A nanobody against a helix-turn-helix regulator from Hyphomicrobiales

The surface covered by this nanobody was built mostly from helices, with adjoining loops, and mixed aromatic and aliphatic side chains with charged ones. It belonged to a helix-turn-helix transcriptional regulator from Hyphomicrobiales, possibly a single domain of that protein. Every structure and outcome below was computed, and none was measured in an assay.

Target sequence: MYSHPQQGVPADEVLRLRQAAGAYIRKYREALGLSQRALAKEIGIEHYTFVSQIESGRGRVPPAQMVDWARALQIPQRTFAIQMMRFYDPLTFNMIFTEESAQLFADDRDQGDRSKVSDLEARLAKLESLVANR

Starting nanobody: QVQLQESGGGLVQAGGSLRLSCAVSGSILRTSIMDWYRQAPGKQRELVASLEFLGATNYADSVKGRFTITRDNAKNTVYLQMNSLKPEDTAVYYCHADSLGFGGSYEVDDYWGQGTQVTVSS

Predicted structure:
């Protein structure tokens, strides 16, 4: 049974996003050969059941811990933050990331290695202007 | 409609190499996390390699240094280069896409190919 649809995402989609965030995290933990307890230790969490809850979609990675989670999972911080925003805060994600802005990062492979740094800087500056636009 | 189609599997001797391809129909390649998974008989499916849309790569410890995931946006294709193959690499290999939902969609879409068999003989 659906809750009332208001300004937000239907309850089934919220659950699906939480579970997808958990699956994303589990995917990288298992690829590294880490148990949930080992990951909890790397992050500095006393009880590994918090990792289990996040992986099943019954919890969220707290913002204050995101740097530690990204480090323990060996995911670049910006990549991890973007993915957590996609799953936990999709309305904010859609305000910052459009299909057009995401494709700017995807189209860099044909320009050759010598121009990569300047292309990355231009992409970052454009994203920063989109976030700062007010 | 999005479809993923793997190819390039087959029989190879230990120490050999294969390159798997995943042809992607639709315009999702540039904005998806692209993964390769594998599943041996009687075992759970496991991640082999992942390519984030921003370019970061991740590999299972069992394949690090031997396997490489890449993509070719012009050909709409993801590759898995597999070197120094071992009998324990024998499995069905699946291409997977975790497509980012833009433009007001809140759904997370994931797509799976049908798989391609890789058999490594000793």
């Amino acid at each position: 049974m659906y809750s009332h649809p208001q300004q937000g995402v239907p309850a089934d989609e919220v659950l699906r996003l939480r579970q997808a965030a958990g699956a994303y995290i589990r995917k990288y933990r298992e690829a590294l050969g880490l148990s949930q307890r080992a990951l909890a230790k790397e992050i500095g969490i006393e009880h590994y059941t918090f990792v289990s809850q996040i992986e099943s979609g019954r919890g969220r990675v707290p913002p204050a811990q995101m740097v530690d989670w990204a480090r323990a999972l060996q995911i670049p911080q910006r990549t991890f933050a973007i993915q957590m925003m996609r799953f936990y805060d999709p309305l904010t994600f859609n305000m910052i990331f459009t299909e057009e802005s995401a494709q700017l990062f995807a189209d860099d492979r044909d320009q050759g290695d010598r121009s990569k740094v300047s292309d990355l800087e231009a992409r970052l500056a454009k994203l920063e202007s989109l976030v700062a636009n007010r | 409609q999005v479809q993923l189609q793997e190819s390039g599997g087959g029989l190879v001797q230990a120490g050999g190499s294969l390159r798997l391809s995943c042809a992607v129909s639709g315009s999702i390649l540039r904005t998806s996390i692209m993964d390769w998974y594998r599943q041996a008989p009687g075992k759970q499916r496991e991640l082999v390699a992942s390519l984030e849309f921003l370019g970061a790569t991740n590999y299972a410890d069992s394949v690090k240094g031997r396997f490489t995931i890449t993509r070719d946006n012009a050909k709409n294709t993801v590759y898995l280069q597999m070197n120094s193959l071992k009998p324990e690499d024998t499995a069905v290999y699946y291409c997977h896409a975790d497509s980012l939902g833009f433009g007001g969609s809140y759904e997370v879409d994931d797509y799976w190919g049908q798989g391609t068999q890789v058999t490594v003989s000793s």

Residues are numbered sequentially along each chain, without an antibody numbering scheme. Each step modified the running best, which at first was the starting nanobody.

1. Phe102Ser replaced a CDR3 ring that lay against the target's Phe93, Phe97, Thr98, Glu99 and Ala102. In the prediction, the variant bound less strongly than the running best and was dropped. The serine found no lasting partner, probably because a small polar side chain could not cover this aromatic patch.

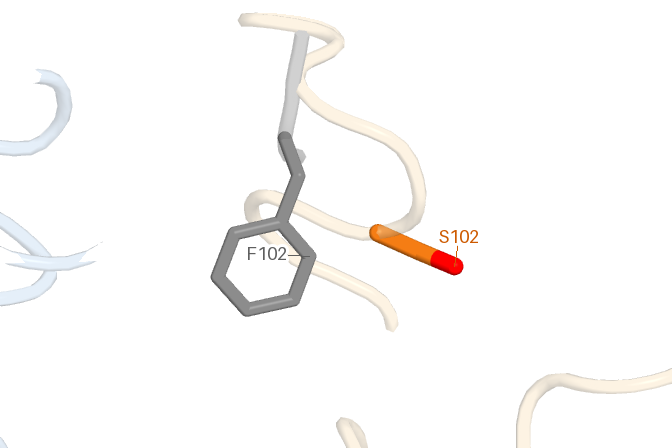
Phe102Ser, with the old side chain gray and the new one orange, and no target residue (blue in other close-ups) near enough to draw. Dashes in these pictures mark polar contacts in a single prediction; only those that persist from model to model count as bonds in the text.

2. Glu52Val/Phe53Leu changed two CDR2 neighbors. Glu52 had hydrogen-bonded to the target's Tyr24, Tyr28 and Gln83, while Phe53 only grazed its Ile82, Gln83 and Ala102. With this pair included, the binder was predicted to fall far short of the running best. The nanobody shifted, bringing Val52 against the target's Arg78 and Leu53 against its Ala102, and the binder's Asp35 lost a salt bridge to target Lys27. Removing the glutamate's hydrogen bonds was a plausible cause, although neither replacement was tested alone.

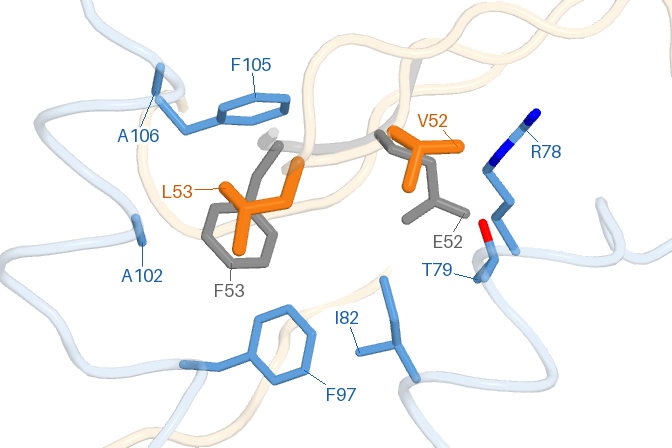
Glu52Val/Phe53Leu, with the old binder laid onto the new pose, near target residues including Arg78, Thr79, Ile82 and Ala102.

3. Asp98Asn altered a CDR3 residue that formed a salt bridge with the target's Arg86. With Asp98Asn, the binder was expected to bind less tightly. The asparagine made only marginal contact with that arginine. Since the two side chains are almost the same size, the negative charge was probably what mattered.

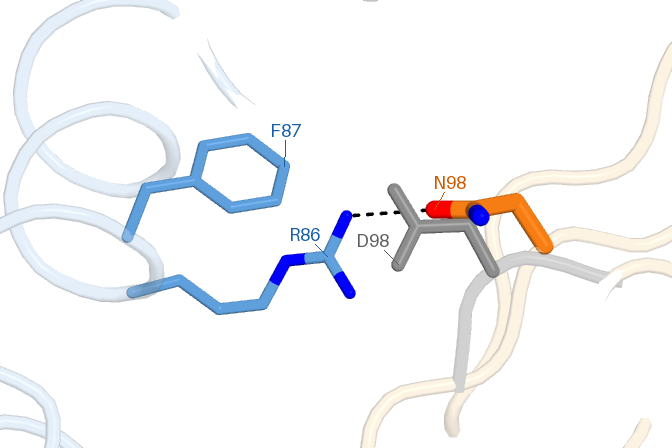
Asp98Asn beside the target's Arg86 and Phe87.

4. Leu100Asn put a polar group in place of a CDR3 leucine resting on the target's Arg86. The substitution was about neutral for predicted affinity and was not kept. Asn100 lay against the target's Ala20 and made a backbone hydrogen bond to its Arg86, while neighboring contacts rearranged. Gains and losses apparently balanced, suggesting that the leucine was not essential.

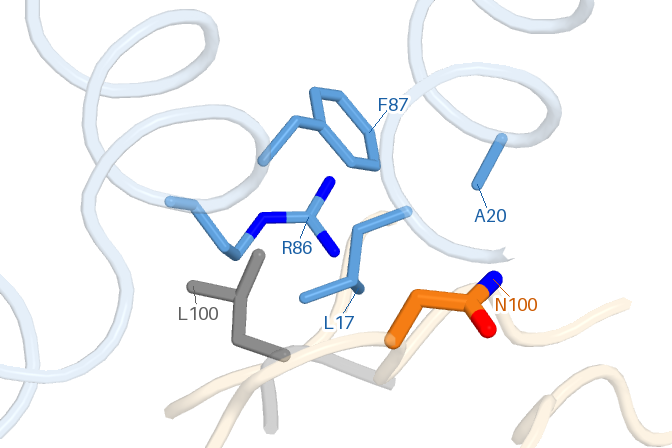
Leu100Asn, with the old binder laid onto the new pose, beside the target's Leu17, Ala20, Arg86 and Phe87.

5. Ile33Tyr enlarged a CDR1 side chain that sat against the target's Tyr24. The binder bearing it was modelled to engage the target far less tightly than the running best did. The complex could not be placed reliably, so there were no new contacts to read. A tyrosine ring may have been too large for the space.

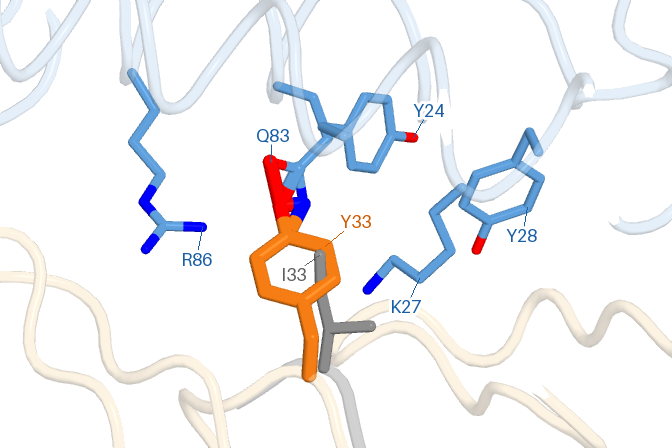
Ile33Tyr with the target's Tyr24, Lys27, Tyr28, Gln83 and Arg86.

6. Phe102Thr returned to the CDR3 ring covering the target's Phe93 and Phe97. Predicted binding after this replacement was reduced. Threonine only brushed the target's Asn94 and Phe97. Like serine, it seemed to lack the broad nonpolar face that this patch called for.

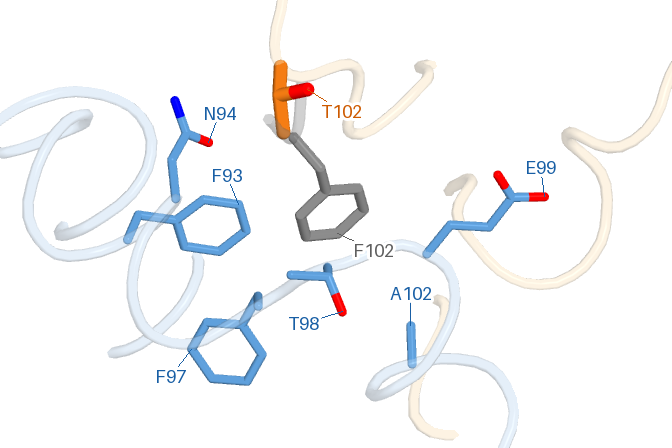
Phe102Thr by the target's Phe93, Asn94, Phe97, Thr98, Glu99 and Ala102.

7. Ser50Phe replaced a small CDR2 residue that touched and hydrogen-bonded to the target's Tyr28. The variant appeared, in the model, to bind less strongly than the running best. The ring met the target's Lys27 and Tyr28, but the hydrogen bond was gone and the nanobody moved, separating its Arg30 from target Asp107 and its Leu54 from target Phe105. The added bulk probably forced a poorer fit.

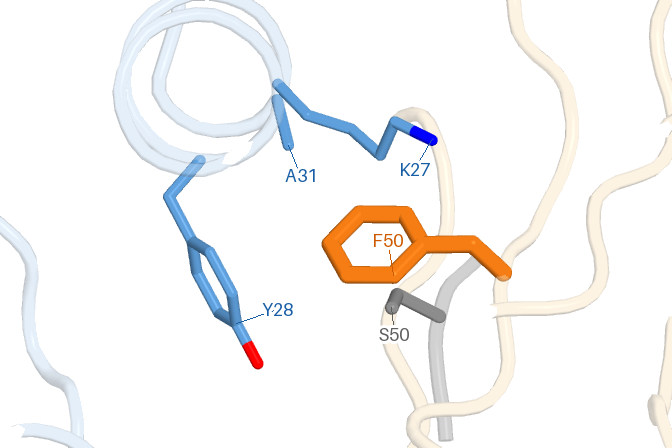
Ser50Phe beside the target's Lys27, Tyr28 and Ala31.

8. Ser50His tried a ring capable of hydrogen bonding where serine bonded to the target's Tyr28. With histidine included, the binder was predicted to underperform the running best by a wide margin. No dependable binding arrangement emerged. Taken with the phenylalanine result, this suggested that polarity could not make up for excess size here.

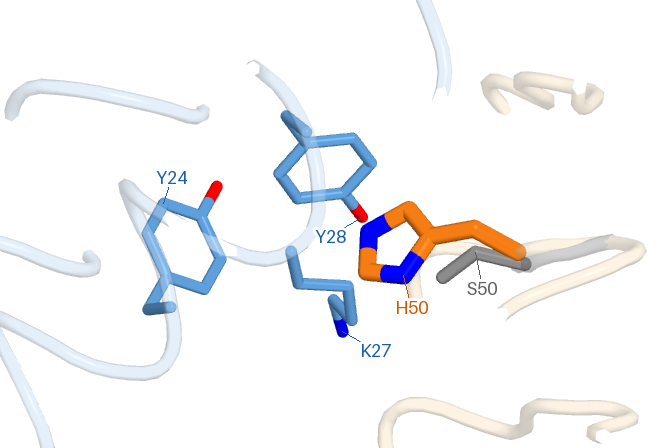
Ser50His, laid onto the earlier design's pose, with the target's Tyr24, Lys27 and Tyr28.

9. Leu100Ile moved the branch point of the CDR3 side chain lying on the target's Arg86. With Leu100Ile, the binder was expected to bind more tightly, and it became the running best. Isoleucine kept that contact and also reached the target's Phe93. Because asparagine had matched leucine, shape seemed a likelier explanation than hydrophobicity alone.

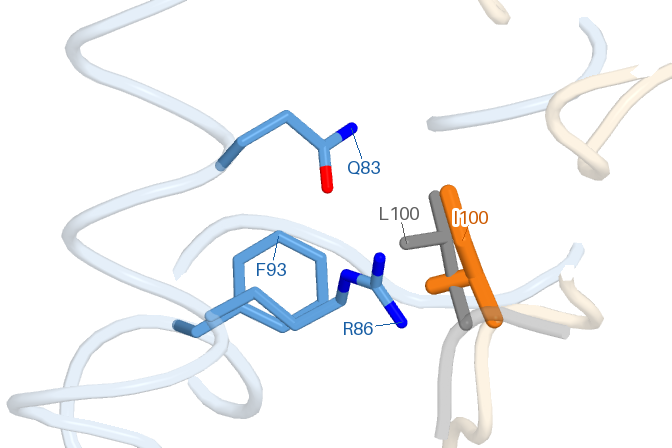
Leu100Ile with the target's Gln83, Arg86 and Phe93.

10. Thr31Ile/Gly103Asn changed a CDR1 threonine resting on the target's Ala102 and a CDR3 glycine that skimmed its Asn94. The substitutions reduced predicted affinity. Asn103 made a backbone hydrogen bond to target Asn94, but Ile31 scarcely met target Ala102, and the binder's Arg30 lost its salt bridge to target Asp107. The contacts did not reveal which replacement was responsible.

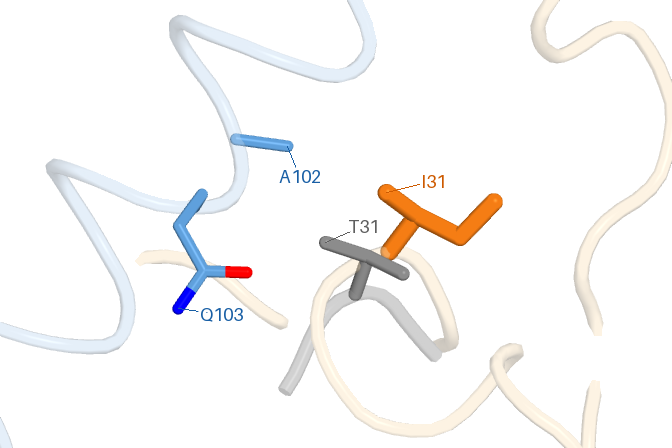
Thr31Ile beside the target's Ala102 and Gln103.

11. Tyr106Asp replaced a CDR3 ring that spanned the target's Val9, Pro10, Glu13, Pro90 and Leu91. The binder bearing aspartate was predicted to engage the target less tightly than the running best did. Asp106 only grazed the target's Arg16, and the binder's Ile100 left target Arg86 and Phe93. A short, charged side chain probably suited this largely nonpolar patch poorly, especially with a glutamate at its edge.

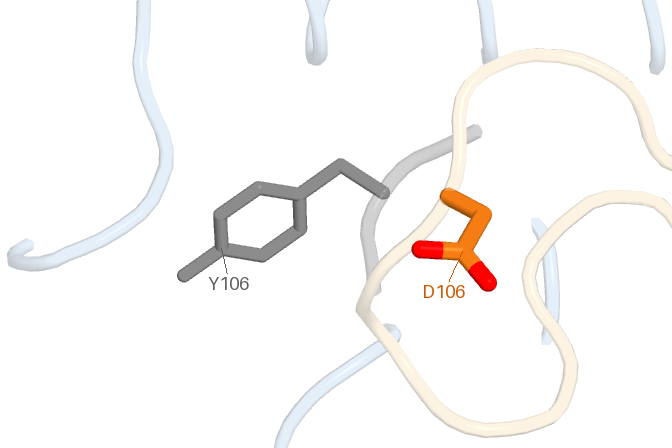
Tyr106Asp, with the old binder laid onto the new pose and no target residue close enough to draw.

12. Ser50Lys/Val108Leu lengthened both the serine bonded to the target's Tyr28 and a CDR3 valine touching its Ala20. Computed binding after these replacements was greatly reduced. The model settled on no trustworthy complex. A long positive side chain near the target's Lys27 would fit the earlier trouble at binder position 50, but the leucine's share could not be separated.

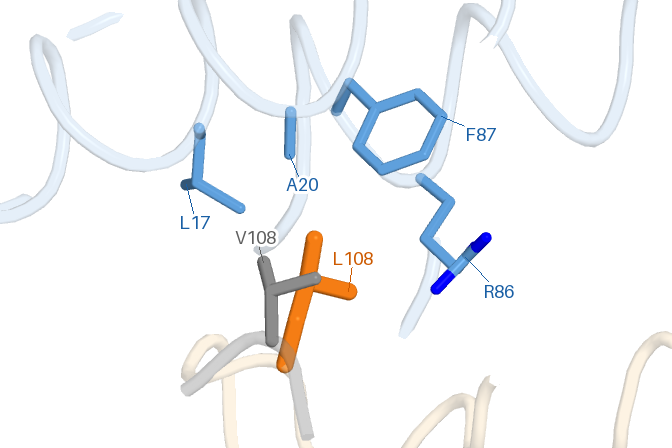
Val108Leu, with the variant laid onto the earlier design's pose, beside the target's Leu17, Ala20, Arg86 and Phe87.

13. Ser105Gly removed the side chain of a CDR3 residue in slight contact with the target's Asn94. The variant was modelled to bind more strongly than the running best and took its place, carrying Ile100 forward. Gly105 made a backbone hydrogen bond to target Asn94, and the binder's Phe53 gained contacts with target Phe105 and Arg109. Glycine's conformational freedom may have let the loop settle closer.

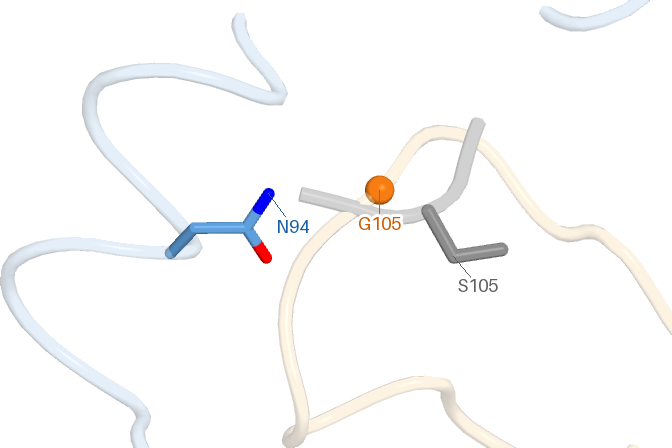
Ser105Gly beside the target's Asn94.

14. Arg30His/Val108Glu changed CDR1 and CDR3 together. Arg30 had formed salt bridges with the target's Asp107 and Asp110 while sitting near its like-charged Arg109, and Val108 had lain against its Arg16, Leu17 and Ala20. With both replacements included, the binder was predicted to trail the running best badly. His30 gave up the salt bridges and hydrogen-bonded to target Gln103, while Glu108 traded the packing for a backbone hydrogen bond to target Arg16. A charge on that partly nonpolar helix face may have been costly, though its effect was not isolated.

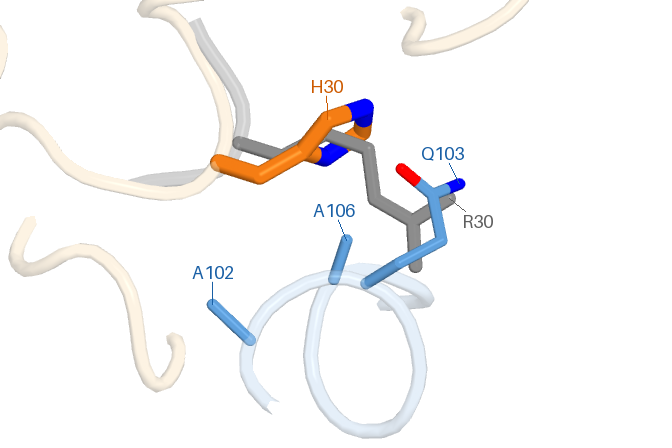
Arg30His, with the old binder laid onto the new pose, by the target's Ala102, Gln103 and Ala106.

15. Arg30Ser/Asn58Pro replaced the same salt-bridging arginine, along with a CDR2 asparagine that touched the target's Tyr28 and hydrogen-bonded to its Gln74 backbone. With this pair, the binder was expected to bind more tightly, and it became the running best. Ser30 barely reached target Phe105, and Pro58 stayed against target Tyr28. The binder's Phe53 now met target Ile82 and made a backbone hydrogen bond to target Thr79, while its Glu52 bonded to target Gln83. Relief of repulsion from target Arg109 or a stiffer CDR2 could have helped, but neither replacement could be credited alone. The arginine's salt bridges were evidently dispensable in this combination.

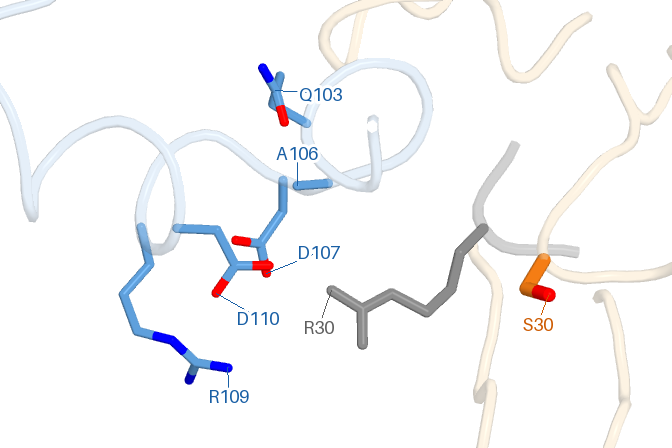
Arg30Ser with the target's Gln103, Ala106, Asp107, Arg109 and Asp110.

16. Ser50Tyr/Tyr106Phe enlarged the serine bonded to the target's Tyr28 and removed the hydroxyl from Tyr106, which hydrogen-bonded to the target's Gly8 backbone and covered the patch around its Pro90. The substitutions sharply reduced predicted affinity. No reliable placement was found. Crowding at binder position 50 was the likelier cause, given the other large residues tried there, but the missing hydroxyl may also have contributed.

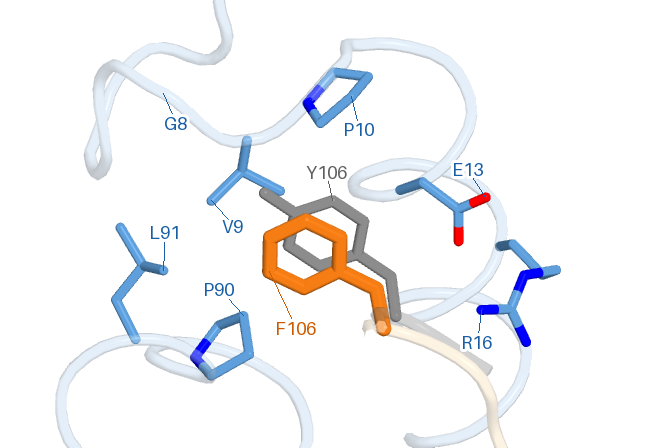
Tyr106Phe with the target's Gly8, Val9, Pro10, Glu13, Arg16, Pro90 and Leu91.

The overall best was the design from step 15, carrying Arg30Ser/Asn58Pro/Leu100Ile/Ser105Gly. It was predicted to bind far better than the starting nanobody, with a confidently modelled interface.

Final nanobody: QVQLQESGGGLVQAGGSLRLSCAVSGSILSTSIMDWYRQAPGKQRELVASLEFLGATPYADSVKGRFTITRDNAKNTVYLQMNSLKPEDTAVYYCHADSIGFGGGYEVDDYWGQGTQVTVSS

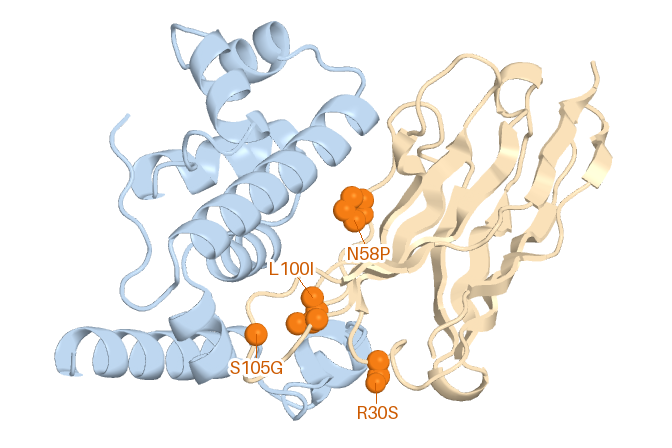
The final complex, with the target pale blue, the binder pale orange and the side chains that differ from the start shown as orange spheres.

For this target, the predictions favored a binder with aromatic rings at CDR3 positions 102 and 106, the first covering the target's Phe93 and Phe97 and the second the patch around its Val9, Pro10, Pro90 and Leu91. They also favored the binder's negatively charged Asp98 opposite target Arg86, its branched Ile100 reaching target Phe93, and its Gly105 beside target Asn94.

Around the target's Tyr24, Lys27 and Tyr28, the best models kept a snug polar arrangement, with the binder's small Ser50 and its Glu52 supplying hydrogen bonds and its Asp35 a salt bridge. They also retained the binder's Phe53 against target Ile82 and Phe105, and its Val108 against target Ala20, although these residues, like Glu52, were only changed in pairs. The binder's Ser30 and Pro58 were favored as a combination. The predictions argued against large side chains at binder position 50, tyrosine at 33, loss of the charge at 98, and small polar or charged residues in place of the CDR3 rings at 102 and 106.